# Substitutions in a minibinder against H-NS

The target is the DNA-binding protein H-NS.

Target sequence: MRNEHALEDRIKRVNRQLDDLRAQKRAVVIRQILAQLKKNGITLKDLKEARAAGIKSQSKSAPGKRMVAPKYRHPDTGETWSGRGRAPRWLVAAELGGASRNDYLIPA

Starting binder: MSPEEIAENYELAEALFFILMRMAKKPGVRETPYYKTLDSVSRRFMATVMELIEDGIAREAAANQ

Predicted starting complex, target first:
């Protein structure tokens, strides 16, 4: 048995376990957030209805375009992001500086 | 958490933000403790979802090296 490969395999397993625990922690945080919303009178039904209303409004927009509607906008440059895929560097940098992503959302 | 669950939570966080934006249009609502509490929760919700998305991106990038 090669000890170097065994150590590398063990390190990989520990790293995967750590990542799994971090994901579990974030899932717990989300459940706590949903419970806080319920305590404040906002249910999952309210959220789903608000989302469905947005989808219906969007489905009546301009015909046939492959374009994804922008969701976030940089306040200084005007640069936008659809909310899909990798976050742009300007948004990641703003969050690292302590800003919330909600600060950049484009209002309806 | 699966990618599908993360995407669902992102949509819920977006919906909450839209609810808050409508509430904020009403006079005096932004100054209430109720709105401030929900705004804090909304910011935490979106931040947590974005961390899950970024971790998934980082894991995918590492697996490709």

None of these binders has been made or assayed, so the structures and binding effects are all predictions.

## Trial 1: A15->G

A15, in the binder's first helix, rests against target L47, A50 and R51. With glycine in its place, predicted affinity rises sharply, and this variant becomes the reference, the best design so far and the basis for further substitutions.

G15 only grazes those residues, but the binder shifts: its L12 reaches target K48, its F18 meets target A50, and its E14 forms a salt bridge with target R51. Glycine usually costs helix stability, so the likely compensation is a better fit against the target helix once the methyl group is gone.

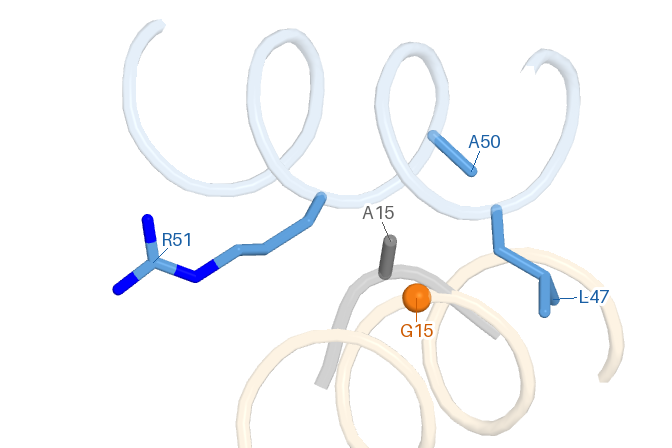
A15->G beside target L47, A50 and R51, with the old side chain gray, the new residue orange and the target residues blue. In every panel, a dashed line is a polar contact in that particular model; a bond that most other predictions lack is treated as absent in the text.

## Trial 2: A7->L

Binder A7, earlier in the same helix, has no consistent partner on the target. Leucine leaves predicted affinity essentially unchanged, and the reference keeps alanine.

L7 brushes target R89, V92 and A93, while binder F18 picks up target I55. These additions are apparently too marginal to matter here.

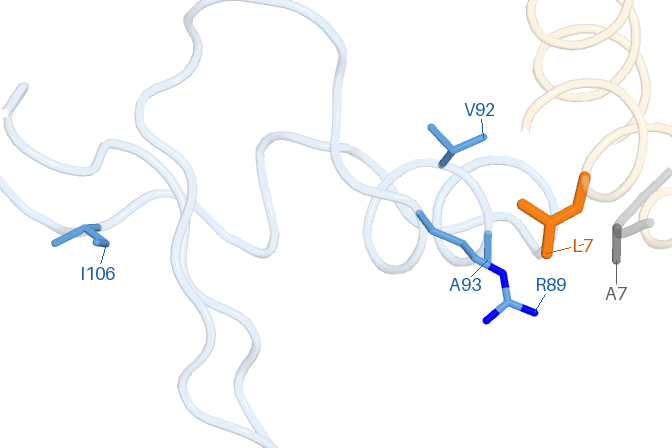
A7->L with target R89, V92, A93 and I106.

## Trial 3: N9->L, M21->E, R44->S and E60->K

Binder N9 lies against target I30 and binder R44 against target I33, while M21 and E60 make no lasting contact. The combination is disfavored by the calculation and is set aside.

L9 still meets target I30, but S44 hardly reaches I33. Binder M1 also loses target A27, although binder E8 gains a salt bridge to target K48. Arginine's long aliphatic stem can cover an isoleucine as serine cannot, which may explain the loss, but the four substitutions are not separated.

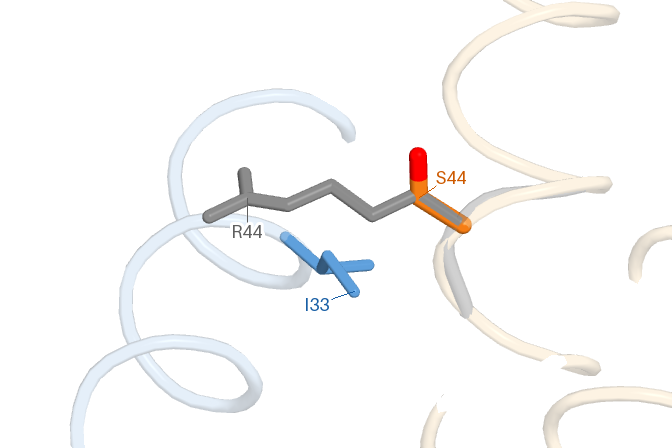
R44->S beside target I33, with the old binder superimposed on the new pose.

## Trial 4: G15->F

Phenylalanine replaces the binder glycine that skims target L47, A50 and R51. This variant is expected to be a much weaker binder, so G15 stays.

It cannot be placed reliably on the target. The order at this position, glycine ahead of alanine and phenylalanine far behind glycine, suggests that the helices approach too closely to leave room for a side chain.

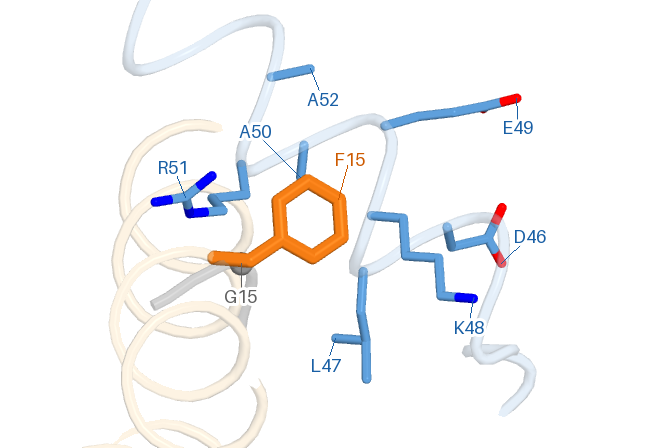
G15->F overlaid on the reference pose, with target residues D46 through A52.

## Trial 5: A7->L, I19->V, V41->L and E60->A

In the reference, I19 touches target A50, and V41, on the second helix, touches target Q36 and L37. Binder A7 and E60 have no regular partners. Predicted affinity rises, and all four substitutions pass into the new reference.

L41 adds target I33 to the valine's contacts, and L7 now sits firmly against target R89, V92, A93 and L96. V19 and A60 make only glancing contacts. Elsewhere, binder I57 gains target L96 and binder F18 gains I55, while target R51 leans on binder E14 and loses its salt bridge to E11. Broader hydrophobic burial is a plausible cause. No single substitution can take the credit, and A7->L alone makes no appreciable difference.

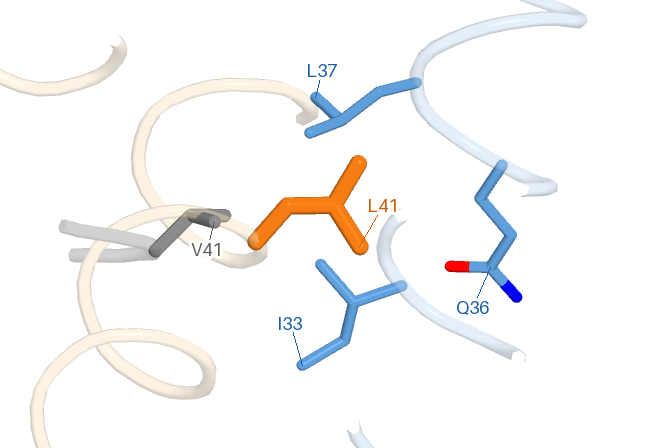
V41->L with target I33, Q36 and L37.

## Trial 6: L38->K

Binder L38 nestles against N40 and I42, where a target helix runs into a loop. Lysine here is strongly disfavored by the calculation, and the leucine is retained.

No dependable model of the complex emerges. The probable difficulty is holding a charged amine, which needs water or an acidic partner, against the nonpolar target I42.

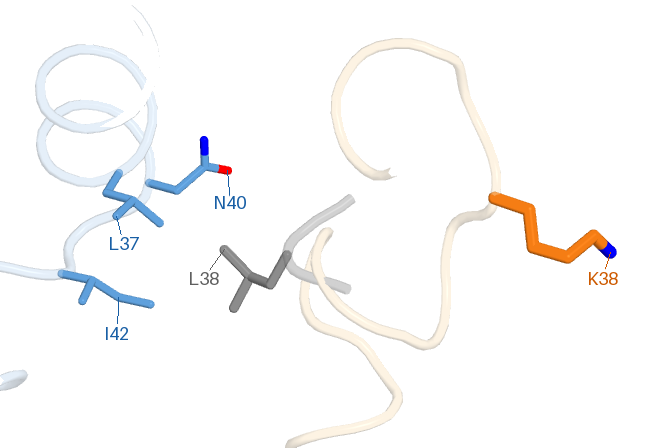
L38->K superimposed on the reference pose near target L37, N40 and I42.

## Trial 7: L41->R

L41 of the binder spans target I33, Q36 and L37. When it becomes arginine, predicted affinity falls steeply, and the reference stands.

The variant has no well-defined position on the target. Since valine and leucine are both accommodated, this site seems to need an aliphatic side chain, and burying a guanidinium group between target I33 and L37 would be costly.

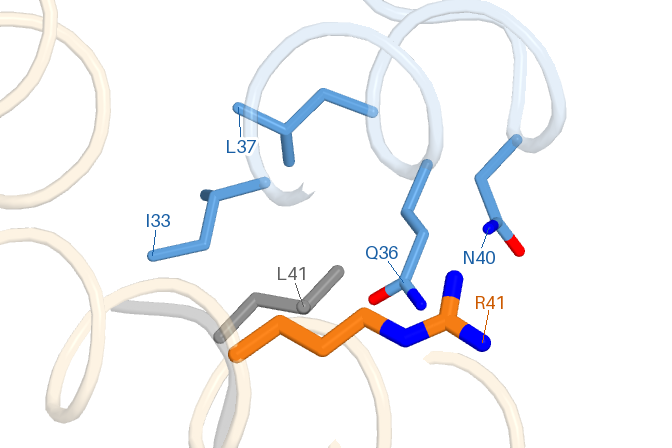
L41->R placed in the reference pose, with target I33, Q36, L37 and N40.

## Trial 8: L12->G, E14->S, Y34->L and E51->D

Binder L12 contacts target L44, L47 and K48, and binder Y34 hydrogen bonds to the backbone of target N40. Binder E14 and E51 form salt bridges with target R51 and R26, respectively. The result is expected to be a far weaker binder, and none of the substitutions is kept.

The binding mode becomes uncertain. Glycine removes a hydrophobic anchor, serine a charge and leucine a hydrogen-bonding hydroxyl, while aspartate shortens an acid's reach. Any of these could contribute.

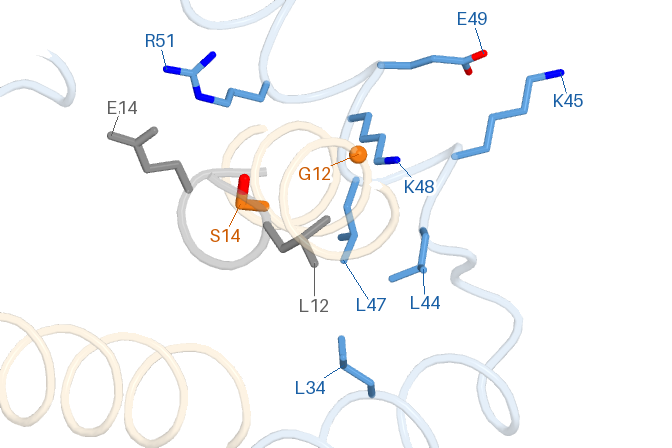
L12->G and E14->S overlaid on the reference pose, with target residues including L44, L47, K48 and R51.

## Trial 9: Y10->R, F45->I, M46->V and R59->W

Binder Y10 hydrogen bonds to the backbone of target A87, and binder F45 covers target I30, I33 and L34. The binder's M46 lies along target R86, and its R59 pairs with target D20. This set is heavily disfavored by the calculation and is dropped.

With no trustworthy pose, the cause cannot be assigned. Isoleucine may fill the phenylalanine's site poorly, and R10 would bring positive charge toward target R51 and R89. Tryptophan also cannot preserve the salt bridge.

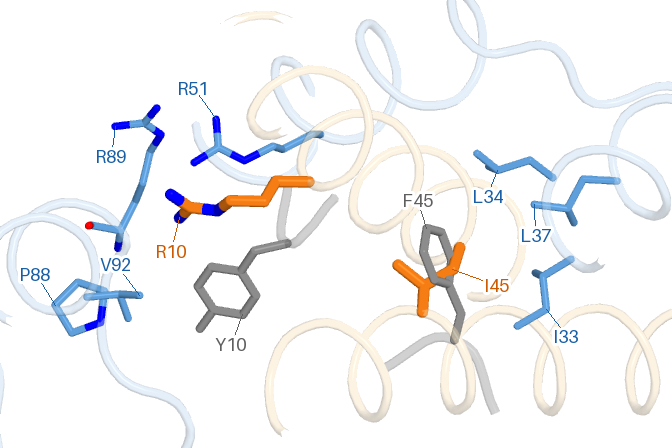
Y10->R and F45->I on the reference pose, with target residues including I33, L34, R51 and R89.

## Trial 10: L16->H

Binder L16 sits between target L37 and L47, linking two target helices. Histidine brings a large fall in predicted affinity, so leucine stays.

The calculation settles on no convincing complex. A flat, polar imidazole is probably a poor match for these leucines, which offer its nitrogens no side-chain hydrogen bonds.

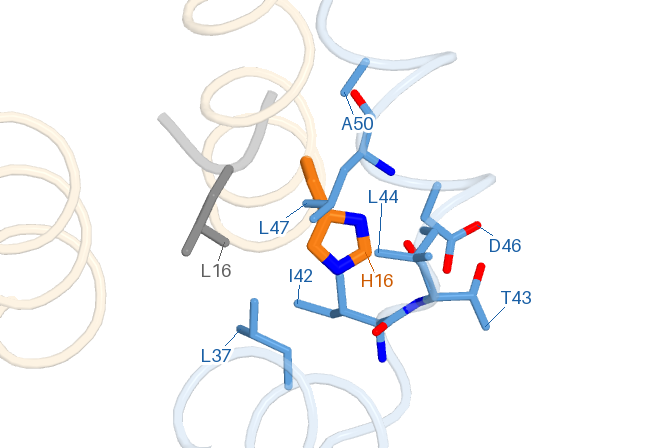
L16->H superimposed on the reference pose, with nearby target residues including L37, I42 and L47.

## Trial 11: I57->W

I57, late in the binder's second helix, touches target E95 and L96. The tryptophan variant is expected to be a much weaker binder and is not carried forward.

Its placement is unresolved. Tryptophan is amply hydrophobic, so size and shape are the likelier problem: the rigid indole may not fit where the compact isoleucine does.

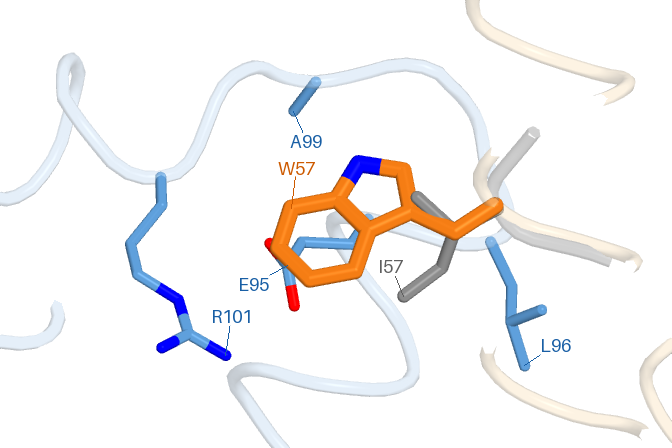
I57->W in the reference pose beside target E95, L96, A99 and R101.

## Trial 12: M46->Q

Glutamine replaces binder M46, which runs alongside target R86. Predicted affinity falls markedly, leaving the reference as it is.

There is no reliable structure to inspect. The two side chains are similar in length, which points to the amide's polarity, but the contact with target R86 does not by itself explain so large an effect.

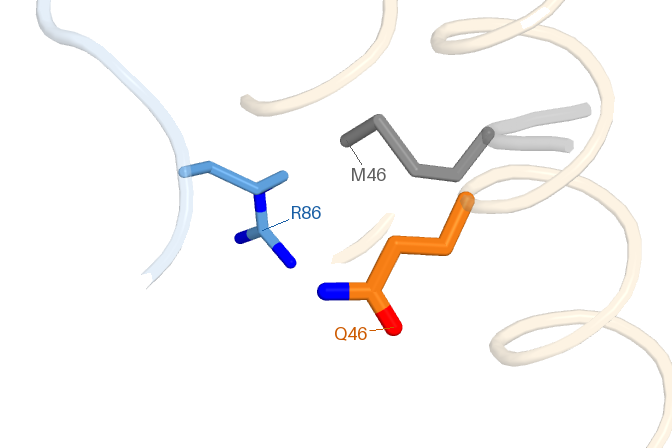
M46->Q overlaid on the reference pose next to target R86.

## Trial 13: P3->M, I53->Y, I57->H and A60->E

These binder positions face one region of the target: P3 touches its L96, I53 its V92, and I57 its E95 and L96, while A60 just grazes its E95, L96 and G98. Together the substitutions are disfavored by the calculation, and the reference holds.

M3 keeps target L96 and Y53 moves onto target E95 and L96, but H57 and E60 make no steady contact. Binder L7 loses target V92. New contacts from binder F17 to target R86 and from binder D55 to target R26 evidently do not compensate. Disrupted aliphatic packing around target V92 and L96 is a reasonable, though unisolated, explanation.

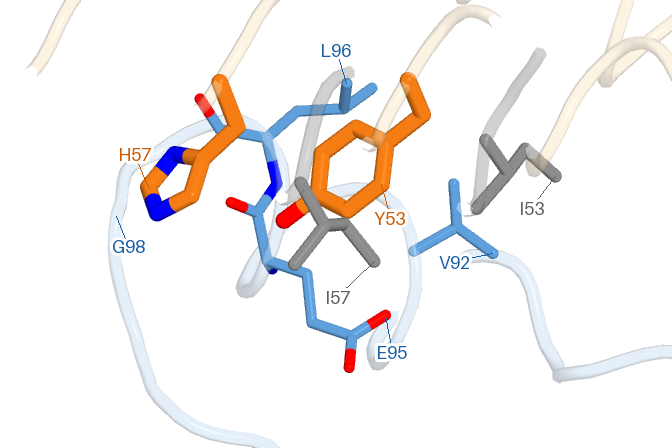
I53->Y and I57->H with target V92, E95, L96 and G98.

## Trial 14: L16->K

Binder L16, the partner of target L37 and L47, now becomes lysine. A far weaker binder is expected, and L16 is kept.

As with histidine, no clear binding mode results. Lysine is flexible where histidine is rigid, so their shared problem is most likely a polar group in a hydrophobic site.

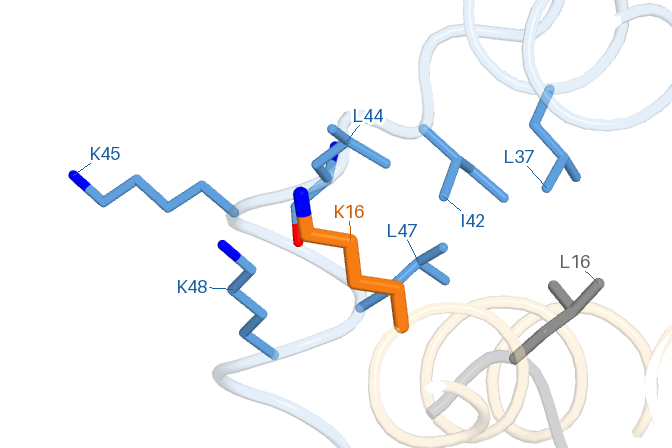
L16->K placed on the reference pose, with target residues including L37, I42, L44 and L47.

## Trial 15: E11->D

Binder E11 lies against target R51 and R89 and forms a salt bridge with R89. Aspartate, shorter by one methylene, is favored by the calculation and enters the reference.

D11 pairs with both arginines. Target R86 also gains a hydrogen bond from binder Y10, a salt bridge from E14 and packing from M50, although binder L38 loses target N40. The shorter acid seems to position its charge better and may let its neighbors engage this basic patch more fully.

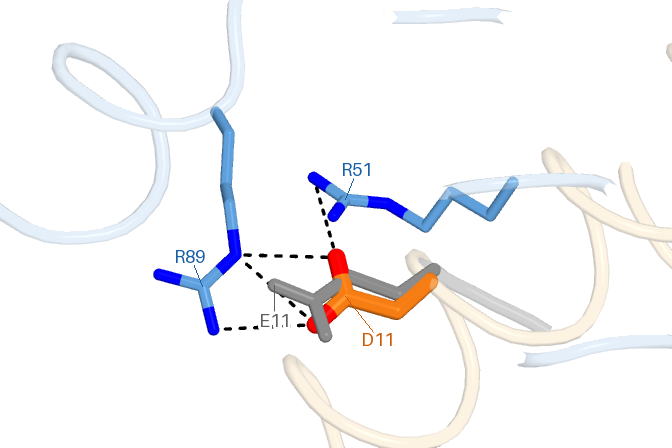
E11->D with target R51 and R89.

## Trial 16: F18->M

Binder F18 lies across target A50, R51, G54 and I55. Methionine is neither favored nor disfavored to any clear degree, so the reference retains phenylalanine.

M18 loses target I55 but holds the rest. A flexible hydrophobic chain appears to cover this surface about as well as a ring.

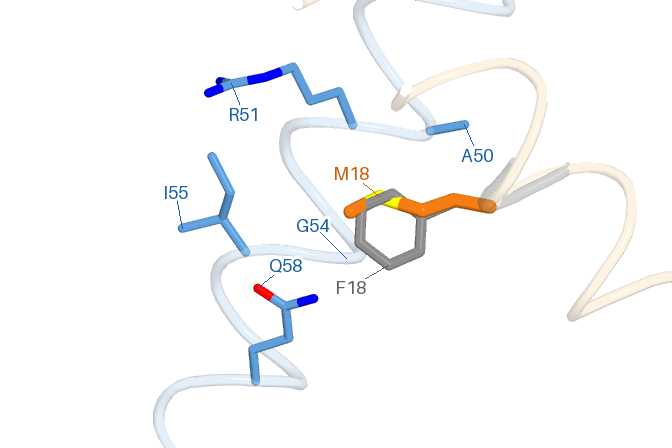
F18->M beside target A50, R51, G54, I55 and Q58.

## Trial 17: I6->K, R22->L, L38->F and L41->E

Binder I6 touches target L96, and binder R22 only brushes target A50. The binder's L38 meets target I42, and its L41 meets target I33, Q36 and L37. Predicted affinity falls a long way, and the set is discarded.

The complex cannot be modelled with confidence. E41 is a natural suspect, since arginine alone at that position is also strongly disfavored, but the charge of K6 or the bulk of F38 could contribute.

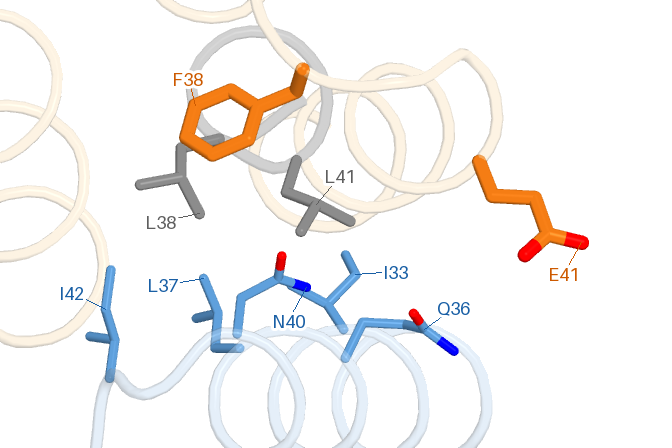
L41->E and L38->F overlaid on the reference pose, with target I33, Q36, L37, N40 and I42.

## The design with A7->L, E11->D, G at position 15, I19->V, V41->L and E60->A

The best design overall is the reference from trial 15, which is expected to be a far stronger binder than the start and has a confidently modelled interface.

Final binder: MSPEEILENYDLAEGLFFVLMRMAKKPGVRETPYYKTLDSLSRRFMATVMELIEDGIARAAAANQ

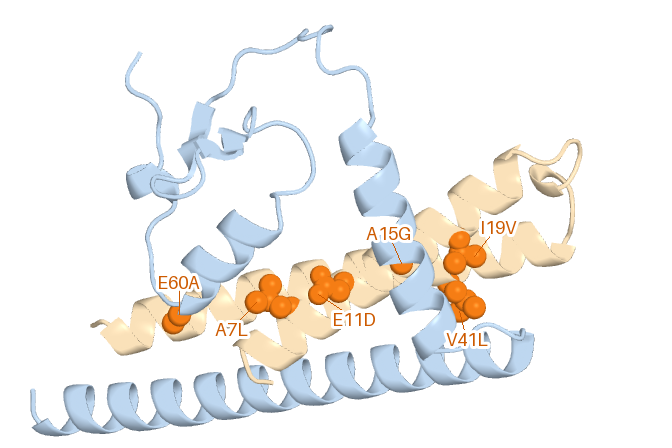
The whole final complex, with the target pale blue, the binder pale orange and side chains that differ from the start as orange spheres.

## What H-NS wants from a binder

The predictions favor a hydrophobic face, built from binder L12, L16, L38, L41 and F45, against target I30, I33, L34, L37, I42, L44 and L47. Single substitutions support aliphatic residues at binder positions 16, 38 and 41, whereas the case for L12 and F45 rests on contacts and combined substitutions. Glycine is preferred at position 15, and position 18 accepts phenylalanine or methionine.

Facing target R51, R86 and R89, the predictions favor aspartate over glutamate at binder position 11, supported in the model by E14 and Y10, and methionine over glutamine at 46. Binder L7, I53 and I57 cover a second hydrophobic patch around target V92 and L96. Binder Y34, E51 and R59 add polar links to target N40, R26 and D20, respectively.

The calculations argue against polar or charged groups on the hydrophobic face, bulk at binder position 15, and tryptophan at 57.